# Fitting a nanobody to a charged helical surface

How do you grip a surface where acids and bases sit among greasy side chains? Charged groups give up water reluctantly, so a binder must offer them partners while covering their nonpolar neighbours. That is the problem posed by this site, built of helix and loop, on a DUF433 domain-containing protein from Panagrellus redivivus.

Target: MSVIYQNAEDERRSRSVVFKNIRELDSDDAEERHLEDYTTVMDIIRWLGITDDIDVSAVKRTPNRAYIMVTLLSLASKDLLLDRKGWLRTEPRLQDVYIEQARSLAVVENLRRRNDRRR

Starting nanobody: EVQLVESGGGLVQAGDSLRLSCTASGRTDEIRYTAWFRQAPGKEREFVSVIKLSTGSTDYADSVRGRFSISADSAKNTVYLQMNSLKPEDTAVYYCAVNVFSLLRNTRSESSYDHWGQGTQVTVSS

Modelled complex:
């Protein structure tokens, strides 16, 4: 039984993780900032020992600039990356970096509605 | 793997100049920062200088600022330390070291570097 997604963005989010606590490069050049984010993500994947086992299709910092969304080509790639994320705690230079699966748009919208009703 | 070989050390007189070289081989495309450290007899190893290879940005220990200059030649996979106005206090074994993460918390700390050379002796006589 295949999973049916409501739209292409939810499908992409289902294959995505977010990297947290990676400081954005202080540069006016958007291409330079993007390259630094990409390089950092790929360095972490290499340190986790899985460069050849997963395929990254996109790396994009979120609009609020707080997280880097990393989209994998497959759910298997995402699952392997999430399985290895605990290793980050063993490296002092990476111990503050977190990897979490991306939330669906429906979950994001529900959280926004909950926050709005606090008035 | 990354391998590092330092060269250019020797015996010189105070006021002289020397240029040290750190040549990398292996998976050199992984190198993000290259630094020099030094260790004088009976002392702890101390930071000298660092260069971020992607931007050319540099930093120096206060004791060498203005006298030493770090530079890179990417075509040769080599980082240089130009040491001018040498003093007897600069006498030490000089080590190069590299980091392979662009996410680096403290460029002056030994613990931030993944691979180290064997060192080259610099001796400055008065």
């Amino acid at each position: 039984m295949s999973v049916i997604y409501q739209n292409a963005e939810d499908e992409r989010r289902s294959r995505s993780v977010v990297f947290k606590n990676i400081r954005e490069l202080d540069s006016d050049d958007a291409e330079e900032r993007h390259l630094e984010d990409y390089t950092t993500v790929m360095d972490i994947i290499r340190w986790l020992g899985i460069t050849d086992d997963i395929d990254v299709s996109a790396v994009k910092r979120t609009p609020n600039r707080a997280y880097i969304m990393v989209t994998l080509l497959s759910l298997a790639s995402k699952d392997l990356l999430l399985d290895r994320k605990g290793w980050l705690r063993t490296e002092p230079r990476l111990q503050d970096v977190y990897i979490e699966q991306a939330r669906s748009l429906a979950v994001v919208e529900n959280l926004r509605r909950r926050n709005d009703r606090r008035r | 793997e990354v391998q590092l070989v330092e060269s250019g050390g020797g015996l010189v007189q105070a006021g002289d100049s020397l240029r040290l070289s750190c040549t990398a081989s292996g998976r050199t495309d992984e190198i993000r920062y290259t630094a020099w450290f030094r260790q004088a007899p009976g002392k702890e190893r101390e930071f000298v200088s660092v260069i971020k290879l992607s931007t050319g940005s540099t930093d120096y220990a206060d004791s060498v600022r203005g006298r030493f200059s770090i530079s890179a030649d990417s075509a040769k996979n080599t980082v240089y330390l130009q040491m001018n106005s040498l003093k007897p206090e600069d006498t030490a074994v000089y080590y190069c070291a590299v980091n392979v993460f662009s996410l680096l918390r403290n460029t002056r700390s030994e613990s931030s570097y993944d691979h180290w050379g064997q060192g080259t002796q610099v001796t400055v006589s008065s």

Numbering runs sequentially along each chain, not by an antibody scheme. All structures and binding outcomes here are computed rather than measured.

The nanobody approaches with three loops: CDR1 carries Glu30 and Arg32, CDR2 carries Lys52 and Thr55, and CDR3 includes positions 99 to 114. Each variant edits the template, meaning the best nanobody so far.

## Serine 102 to lysine, serine 112 to glutamine

Problem: Ser102 hydrogen-bonds to target Asp43, and Ser112 has a backbone hydrogen bond with target Arg93. What does lengthening both do to predicted affinity?

Solution: It falls sharply, and no reliable complex emerges. Lysine might seem suited to an acid, but it may not fit where serine does. The starting design remains the template.

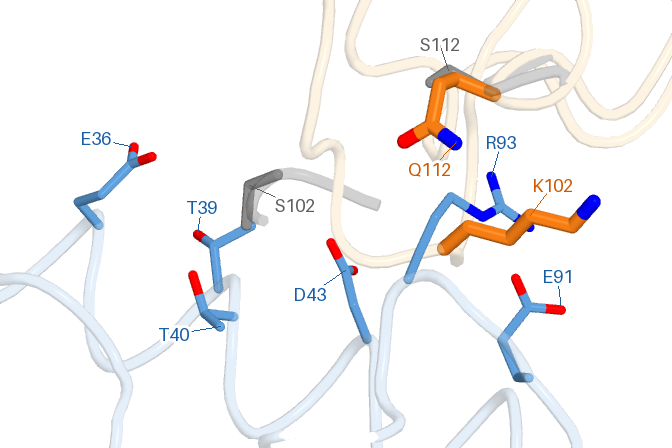
Serine 102 to lysine and serine 112 to glutamine, overlaid on the earlier pose, with old side chains gray, new ones orange and target residues, including Asp43 and Arg93, blue. Throughout, dashed lines are the polar contacts of just the one model drawn; the text goes by what most predictions agree on, which may be fewer bonds.

## Arginine 32 to tyrosine, arginine 105 to leucine

Problem: Arg32 rests against target Thr39 and forms a salt bridge with Asp43, while Arg105 grazes the target's Arg93 loop. With only these edits, would modelled binding stay the same?

Solution: No, it drops steeply, leaving no dependable pose. Losing the charge paired with target Asp43 is a plausible cause.

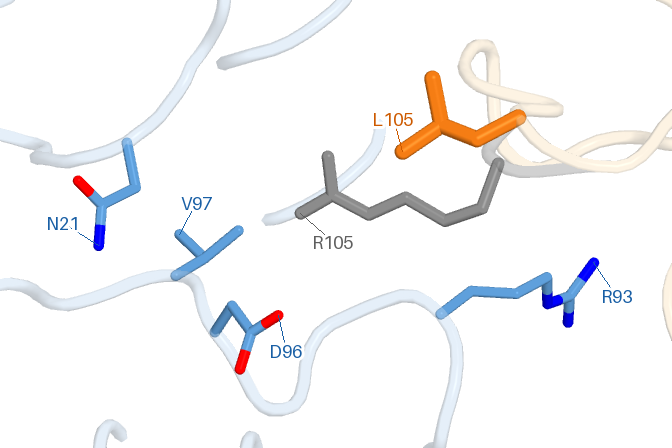
Arginine 105 to leucine, overlaid on the earlier pose near target Arg93 and Asp96.

## Arginine 32 to leucine, leucine 103 to tyrosine

Problem: Arg32 pairs with target Asp43, and Leu103 brushes target Thr40, Arg93, Leu94 and Val97. Are these edits likely to hurt?

Solution: Yes, badly, according to the prediction, which cannot settle the nanobody's position. Leucine cannot replace the salt bridge either, though the bulkier Tyr103 may share the blame.

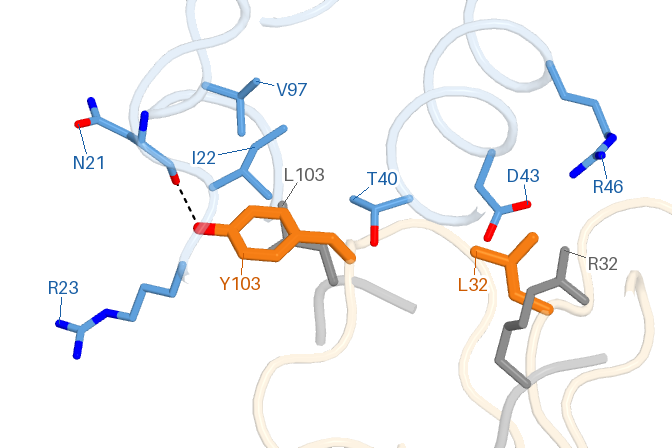
Arginine 32 to leucine and leucine 103 to tyrosine, with target Thr40 and Asp43.

## Serine 109 to threonine, serine 112 to glutamate

Problem: Ser109 has no lasting target contact, and Ser112 has its backbone bond with target Arg93. How does predicted affinity respond to these edits?

Solution: It rises, and this variant becomes the template. Glu112 keeps the backbone bond and now lies against target Arg93, while Thr109 stays off the interface. An acid beside arginine probably helps, although no salt bridge appears and neither edit is tested alone.

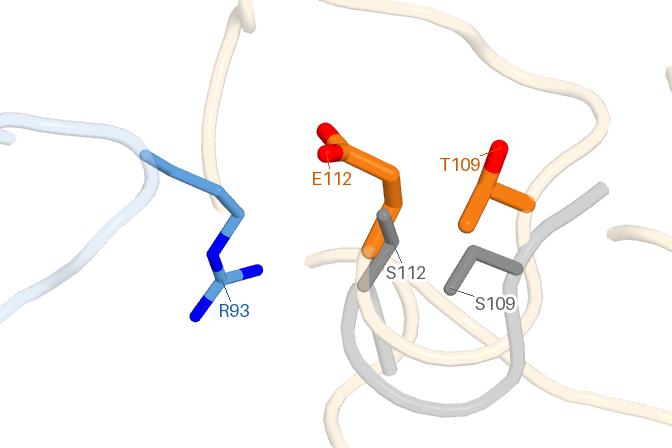
Serine 109 to threonine and serine 112 to glutamate, with target Arg93.

## Leucine 103 to valine, leucine 104 to proline

Problem: Leu103 only skims target Arg93, as Leu104 does target Arg23. If nothing else changed, would computed binding hold steady?

Solution: No, it decreases greatly, with no trustworthy pose. Such faint contacts do not explain the loss; together the edits may reshape CDR3.

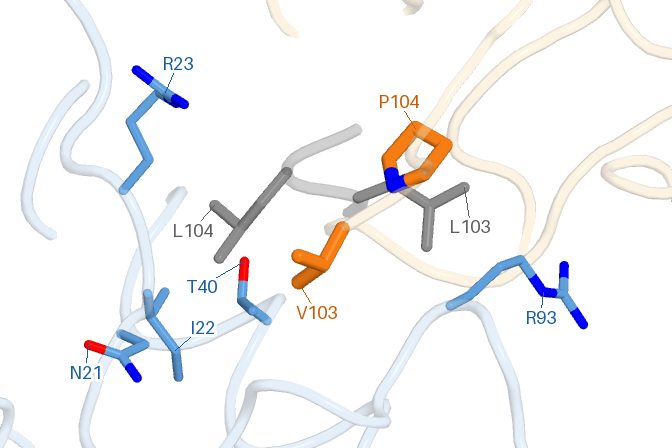
Leucine 103 to valine and leucine 104 to proline, with target Arg23 and Arg93.

## Lysine 52 to histidine, leucine 104 to aspartate

Problem: Lys52 forms a salt bridge with target Glu36, and Leu104 just reaches target Arg23. Should we expect these edits to harm the interaction?

Solution: Yes, the predicted damage is severe, and the docking becomes uncertain. Histidine is shorter than lysine and mostly neutral, so it probably cannot sustain the bridge.

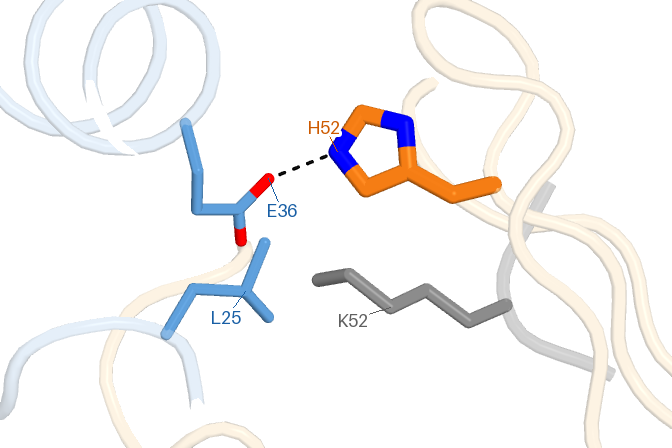
Lysine 52 to histidine, with target Leu25 and Glu36.

## Serine 102 to arginine, leucine 104 to isoleucine

Problem: Ser102 sits against target Thr40 and has a backbone bond with Asp43, while Leu104 grazes target Arg23. What do these edits do to modelled affinity?

Solution: They reduce it sharply, and no convincing complex forms. Isoleucine is the milder edit, so crowding by another long side chain at 102 seems the likelier cause.

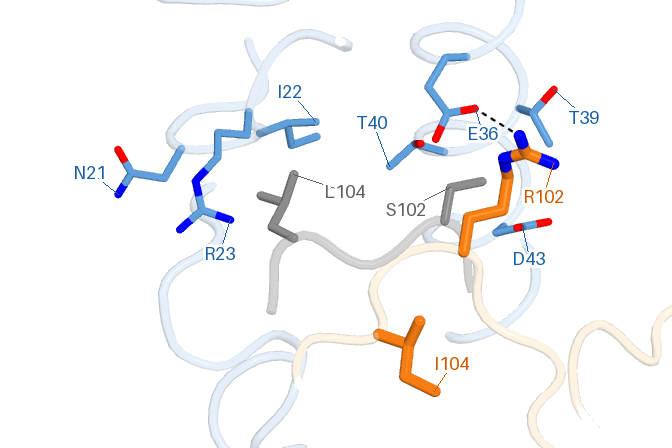
Serine 102 to arginine and leucine 104 to isoleucine, with target Arg23, Thr40 and Asp43.

## Leucine 103 to glutamate, arginine 105 to tyrosine

Problem: Leu103 lightly contacts target Arg93, and Arg105 leans on target Pro92. With just these replacements, would predicted binding be unchanged?

Solution: No, it is far weaker, with no reliable placement. Glutamate may be costly to bury, or tyrosine may be a poor substitute for flexible arginine.

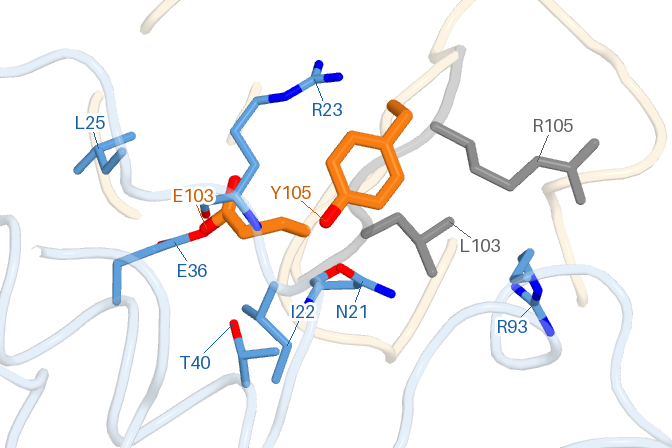
Leucine 103 to glutamate and arginine 105 to tyrosine, overlaid on the earlier pose near target Thr40 and Arg93.

## Threonine 55 to arginine, aspartate 114 to tryptophan

Problem: Thr55 touches target Glu32, and Asp114 forms a salt bridge with target Arg93. Are larger residues here likely to hurt?

Solution: Yes, predicted binding weakens despite new contacts. Arg55 bridges to target Glu32, and Trp114 covers target Trp47, Glu91, Arg93 and Leu94. However, target Arg93 loses its salt bridge, its contacts with binder Glu112 and its packing with binder Phe101. Those losses may outweigh the gains.

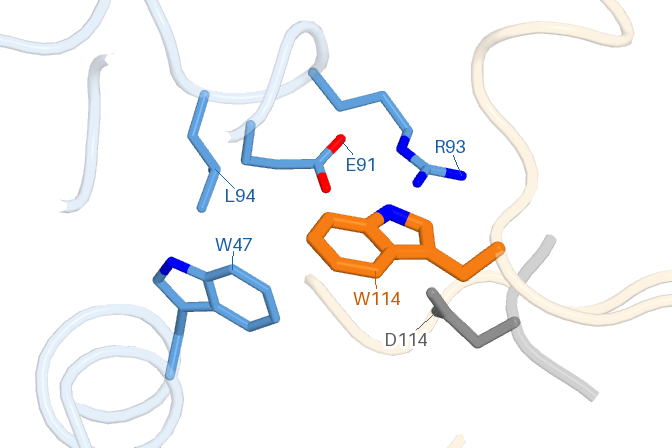
Aspartate 114 to tryptophan, with target Trp47, Glu91, Arg93 and Leu94.

## Leucine 103 to valine, arginine 105 to histidine

Problem: Leu103 skims target Arg93, while Arg105 rests on target Pro92. What does shortening both do to computed affinity?

Solution: It leaves it about the same, so the template stays. Val103 settles against target Thr40, His105 only brushes target Arg23, and Phe101 loses contact with target Asp43. Gains and losses may cancel. Valine's tolerance here suggests that its earlier failure depends on the accompanying edit.

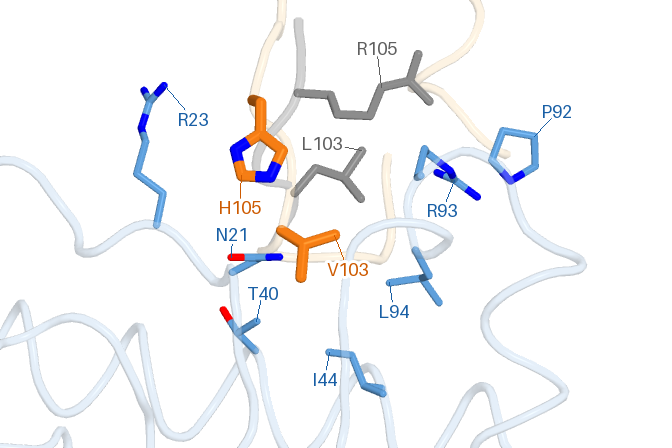
Leucine 103 to valine and arginine 105 to histidine, with target Arg23, Thr40 and Pro92.

## Valine 100 to leucine, glutamate 112 to serine

Problem: Val100 has a backbone bond with target Arg46, and Glu112 lies against target Arg93, also with a backbone bond. Would modelled binding stay level after these edits?

Solution: No, it falls steeply, without a dependable pose. The starting design docks with Ser112, so suspicion leans toward Leu100, whose larger side chain might displace the backbone.

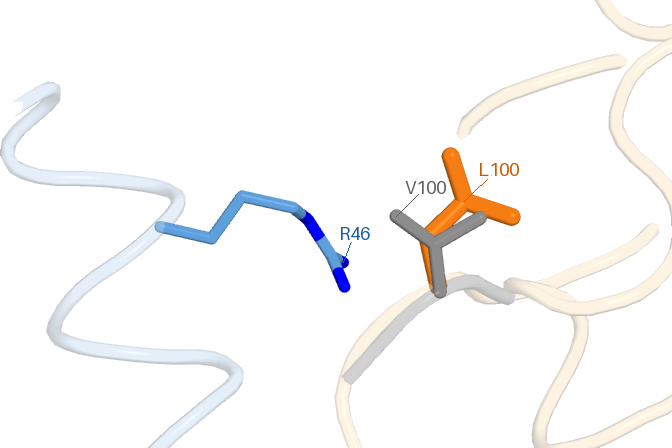
Valine 100 to leucine, with target Arg46.

## Lysine 52 to isoleucine, leucine 104 to tyrosine

Problem: Lys52 pairs with target Glu36, and Leu104 scarcely meets target Arg23. Is this combination likely to do harm?

Solution: Yes, the predicted loss is large, and the pose is unresolved. Both variants lacking Lys52 fare badly, which suggests its charge matters, though both also alter position 104.

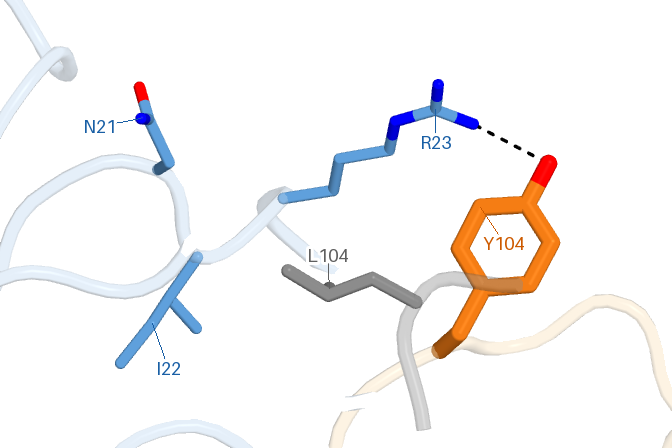
Leucine 104 to tyrosine, with target Asn21, Ile22 and Arg23.

## Serine 102 to threonine, leucine 104 to proline

Problem: Ser102 contacts target Thr40 and Asp43, while Leu104 grazes target Arg23. Where do these edits take predicted affinity?

Solution: Upward, and both enter the template. Thr102 gives up the backbone bond with target Asp43 but hydrogen-bonds to target Thr40 and presses against Glu36. Pro104 has no steady contact, and binder Asn99 gains a hydrogen bond to target Arg93.

Threonine keeps serine's hydroxyl and adds only a methyl group, plausibly improving the fit against the helix. Proline's effect seems to depend on context, given its poor showing alongside Val103.

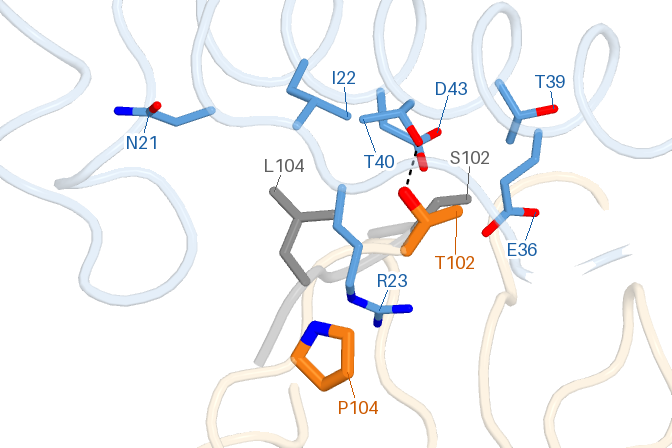
Serine 102 to threonine and leucine 104 to proline, with target Arg23, Glu36 and Thr40.

## Phenylalanine 101 to tryptophan, arginine 105 to serine

Problem: Phe101 nestles among target Asp43, Trp47, Glu91, Arg93 and Leu94, and Arg105 lies along target Pro92 and Arg93. With only these differences, would computed binding stay the same?

Solution: No, it decreases greatly. Trp101 occupies the same pocket, trading target Glu91 for Ile44, but Ser105 makes no lasting contact and Thr55 leaves target Leu25. The larger ring, the missing arginine or both could be responsible.

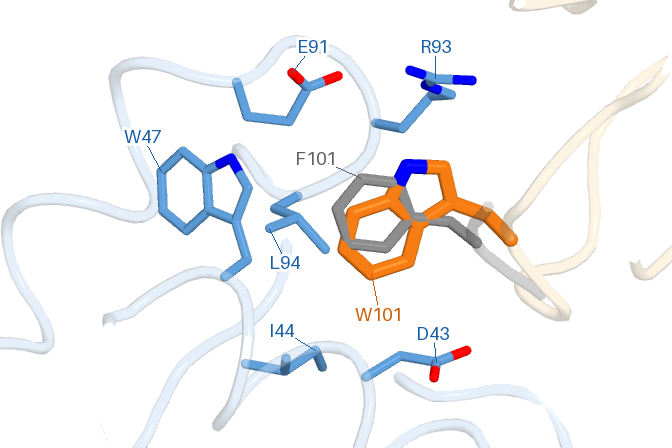
Phenylalanine 101 to tryptophan, with target Ile44, Trp47 and Leu94.

## Arginine 32 to tyrosine, phenylalanine 101 to tyrosine

Problem: Arg32 bridges to target Asp43, and Phe101 fills the pocket beside target Trp47. Are tyrosines here likely to hurt?

Solution: Yes, modelled binding is far worse, with no credible pose. The missing charge at 32 is again suspect, and burying a hydroxyl at 101 may add to the cost.

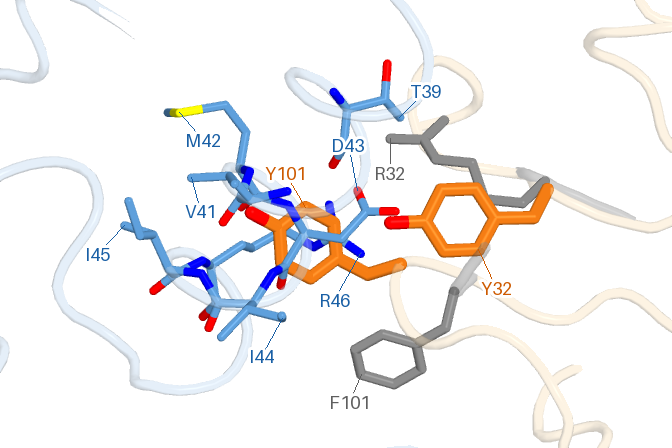
Arginine 32 to tyrosine and phenylalanine 101 to tyrosine, overlaid on the earlier pose near target Asp43 and Arg46.

## Threonine 107 to valine, glutamate 112 to aspartate

Problem: Thr107 has no steady partner on the target, while Glu112 has packing and a backbone bond with target Arg93. What do these edits do to predicted affinity?

Solution: They raise it, giving a new template. Asp112 retains the backbone bond but loses the packing, and Val107 stays off the interface. The contacts do not explain the gain; an effect on loop shape is possible.

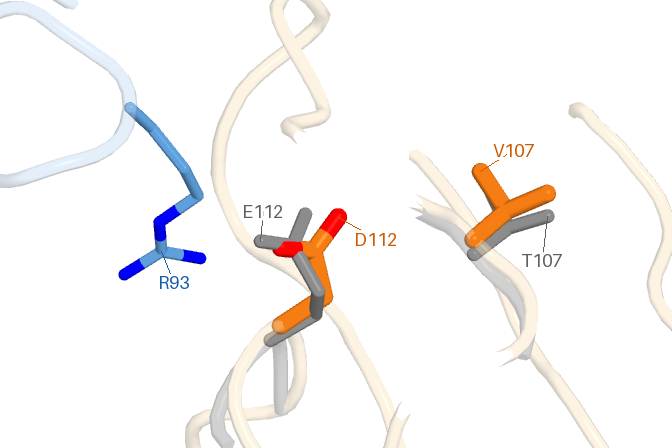
Threonine 107 to valine and glutamate 112 to aspartate, with target Arg93.

## Glutamate 30 to arginine, threonine 102 to alanine

Problem: Glu30 forms a salt bridge with target Arg46, while Thr102 touches target Glu36 and Thr39 and hydrogen-bonds to Thr40. Would predicted binding be the same with these edits?

Solution: No, it drops sharply, and no reliable complex remains. Arg30 probably repels target Arg46, and alanine lacks threonine's hydroxyl. Either could account for the loss.

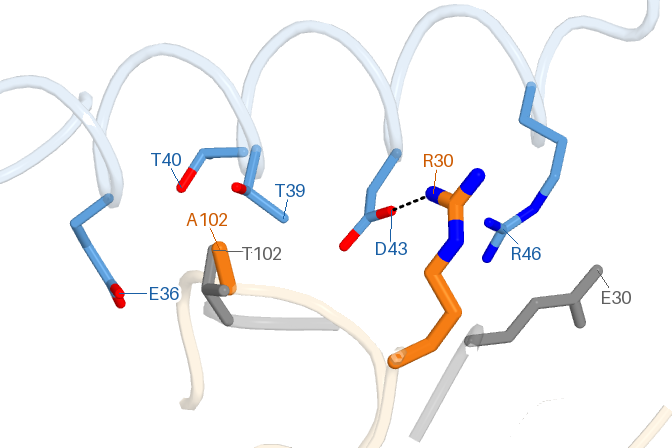
Glutamate 30 to arginine and threonine 102 to alanine, with target Thr40 and Arg46.

## What this target wants

The best design overall carries serine 102 to threonine, leucine 104 to proline, threonine 107 to valine, serine 109 to threonine and serine 112 to aspartate, all in CDR3. It is predicted to bind far better than the starting nanobody, with a confidently modelled interface.

Final nanobody: EVQLVESGGGLVQAGDSLRLSCTASGRTDEIRYTAWFRQAPGKEREFVSVIKLSTGSTDYADSVRGRFSISADSAKNTVYLQMNSLKPEDTAVYYCAVNVFTLPRNVRTESDYDHWGQGTQVTVSS

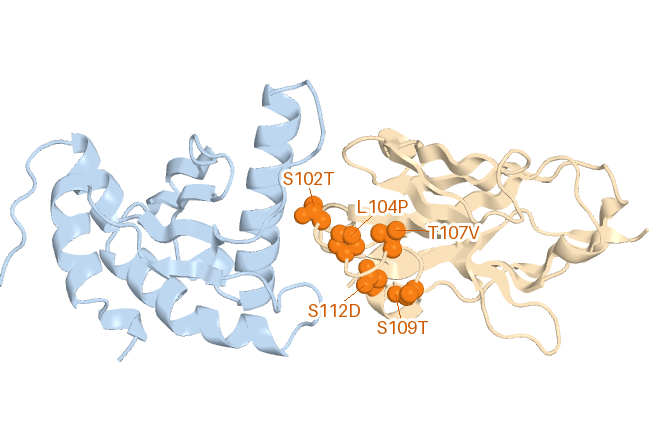
The final complex, with the target pale blue, the binder pale orange and side chains that differ from the start as orange spheres.

The predictions favor matched charges: binder Glu30 with target Arg46, Arg32 with target Asp43, Lys52 with target Glu36, and Asp114 with target Arg93. Every variant that removes one of these salt bridges fares worse, although each carries a second edit.

In CDR3, they favor phenylalanine at 101 against target Trp47 and Leu94, and a small hydroxyl-bearing residue at 102 beside target Thr40. Val100 and an acidic residue at 112 suit the backbone bonds with target Arg46 and Arg93. Leu103 offers modest nonpolar bulk to target Thr40, and Arg105 hydrogen-bonds to the backbone of target Pro92, though valine and histidine are tolerated together at these positions in an earlier template.

Because the edits come in pairs, individual preferences remain inferences. Overall, the predictions argue against breaking salt bridges, putting long basic side chains at 102 or adding aromatic bulk merely to gain contacts, and they favor small CDR3 adjustments that leave the charged partners in place.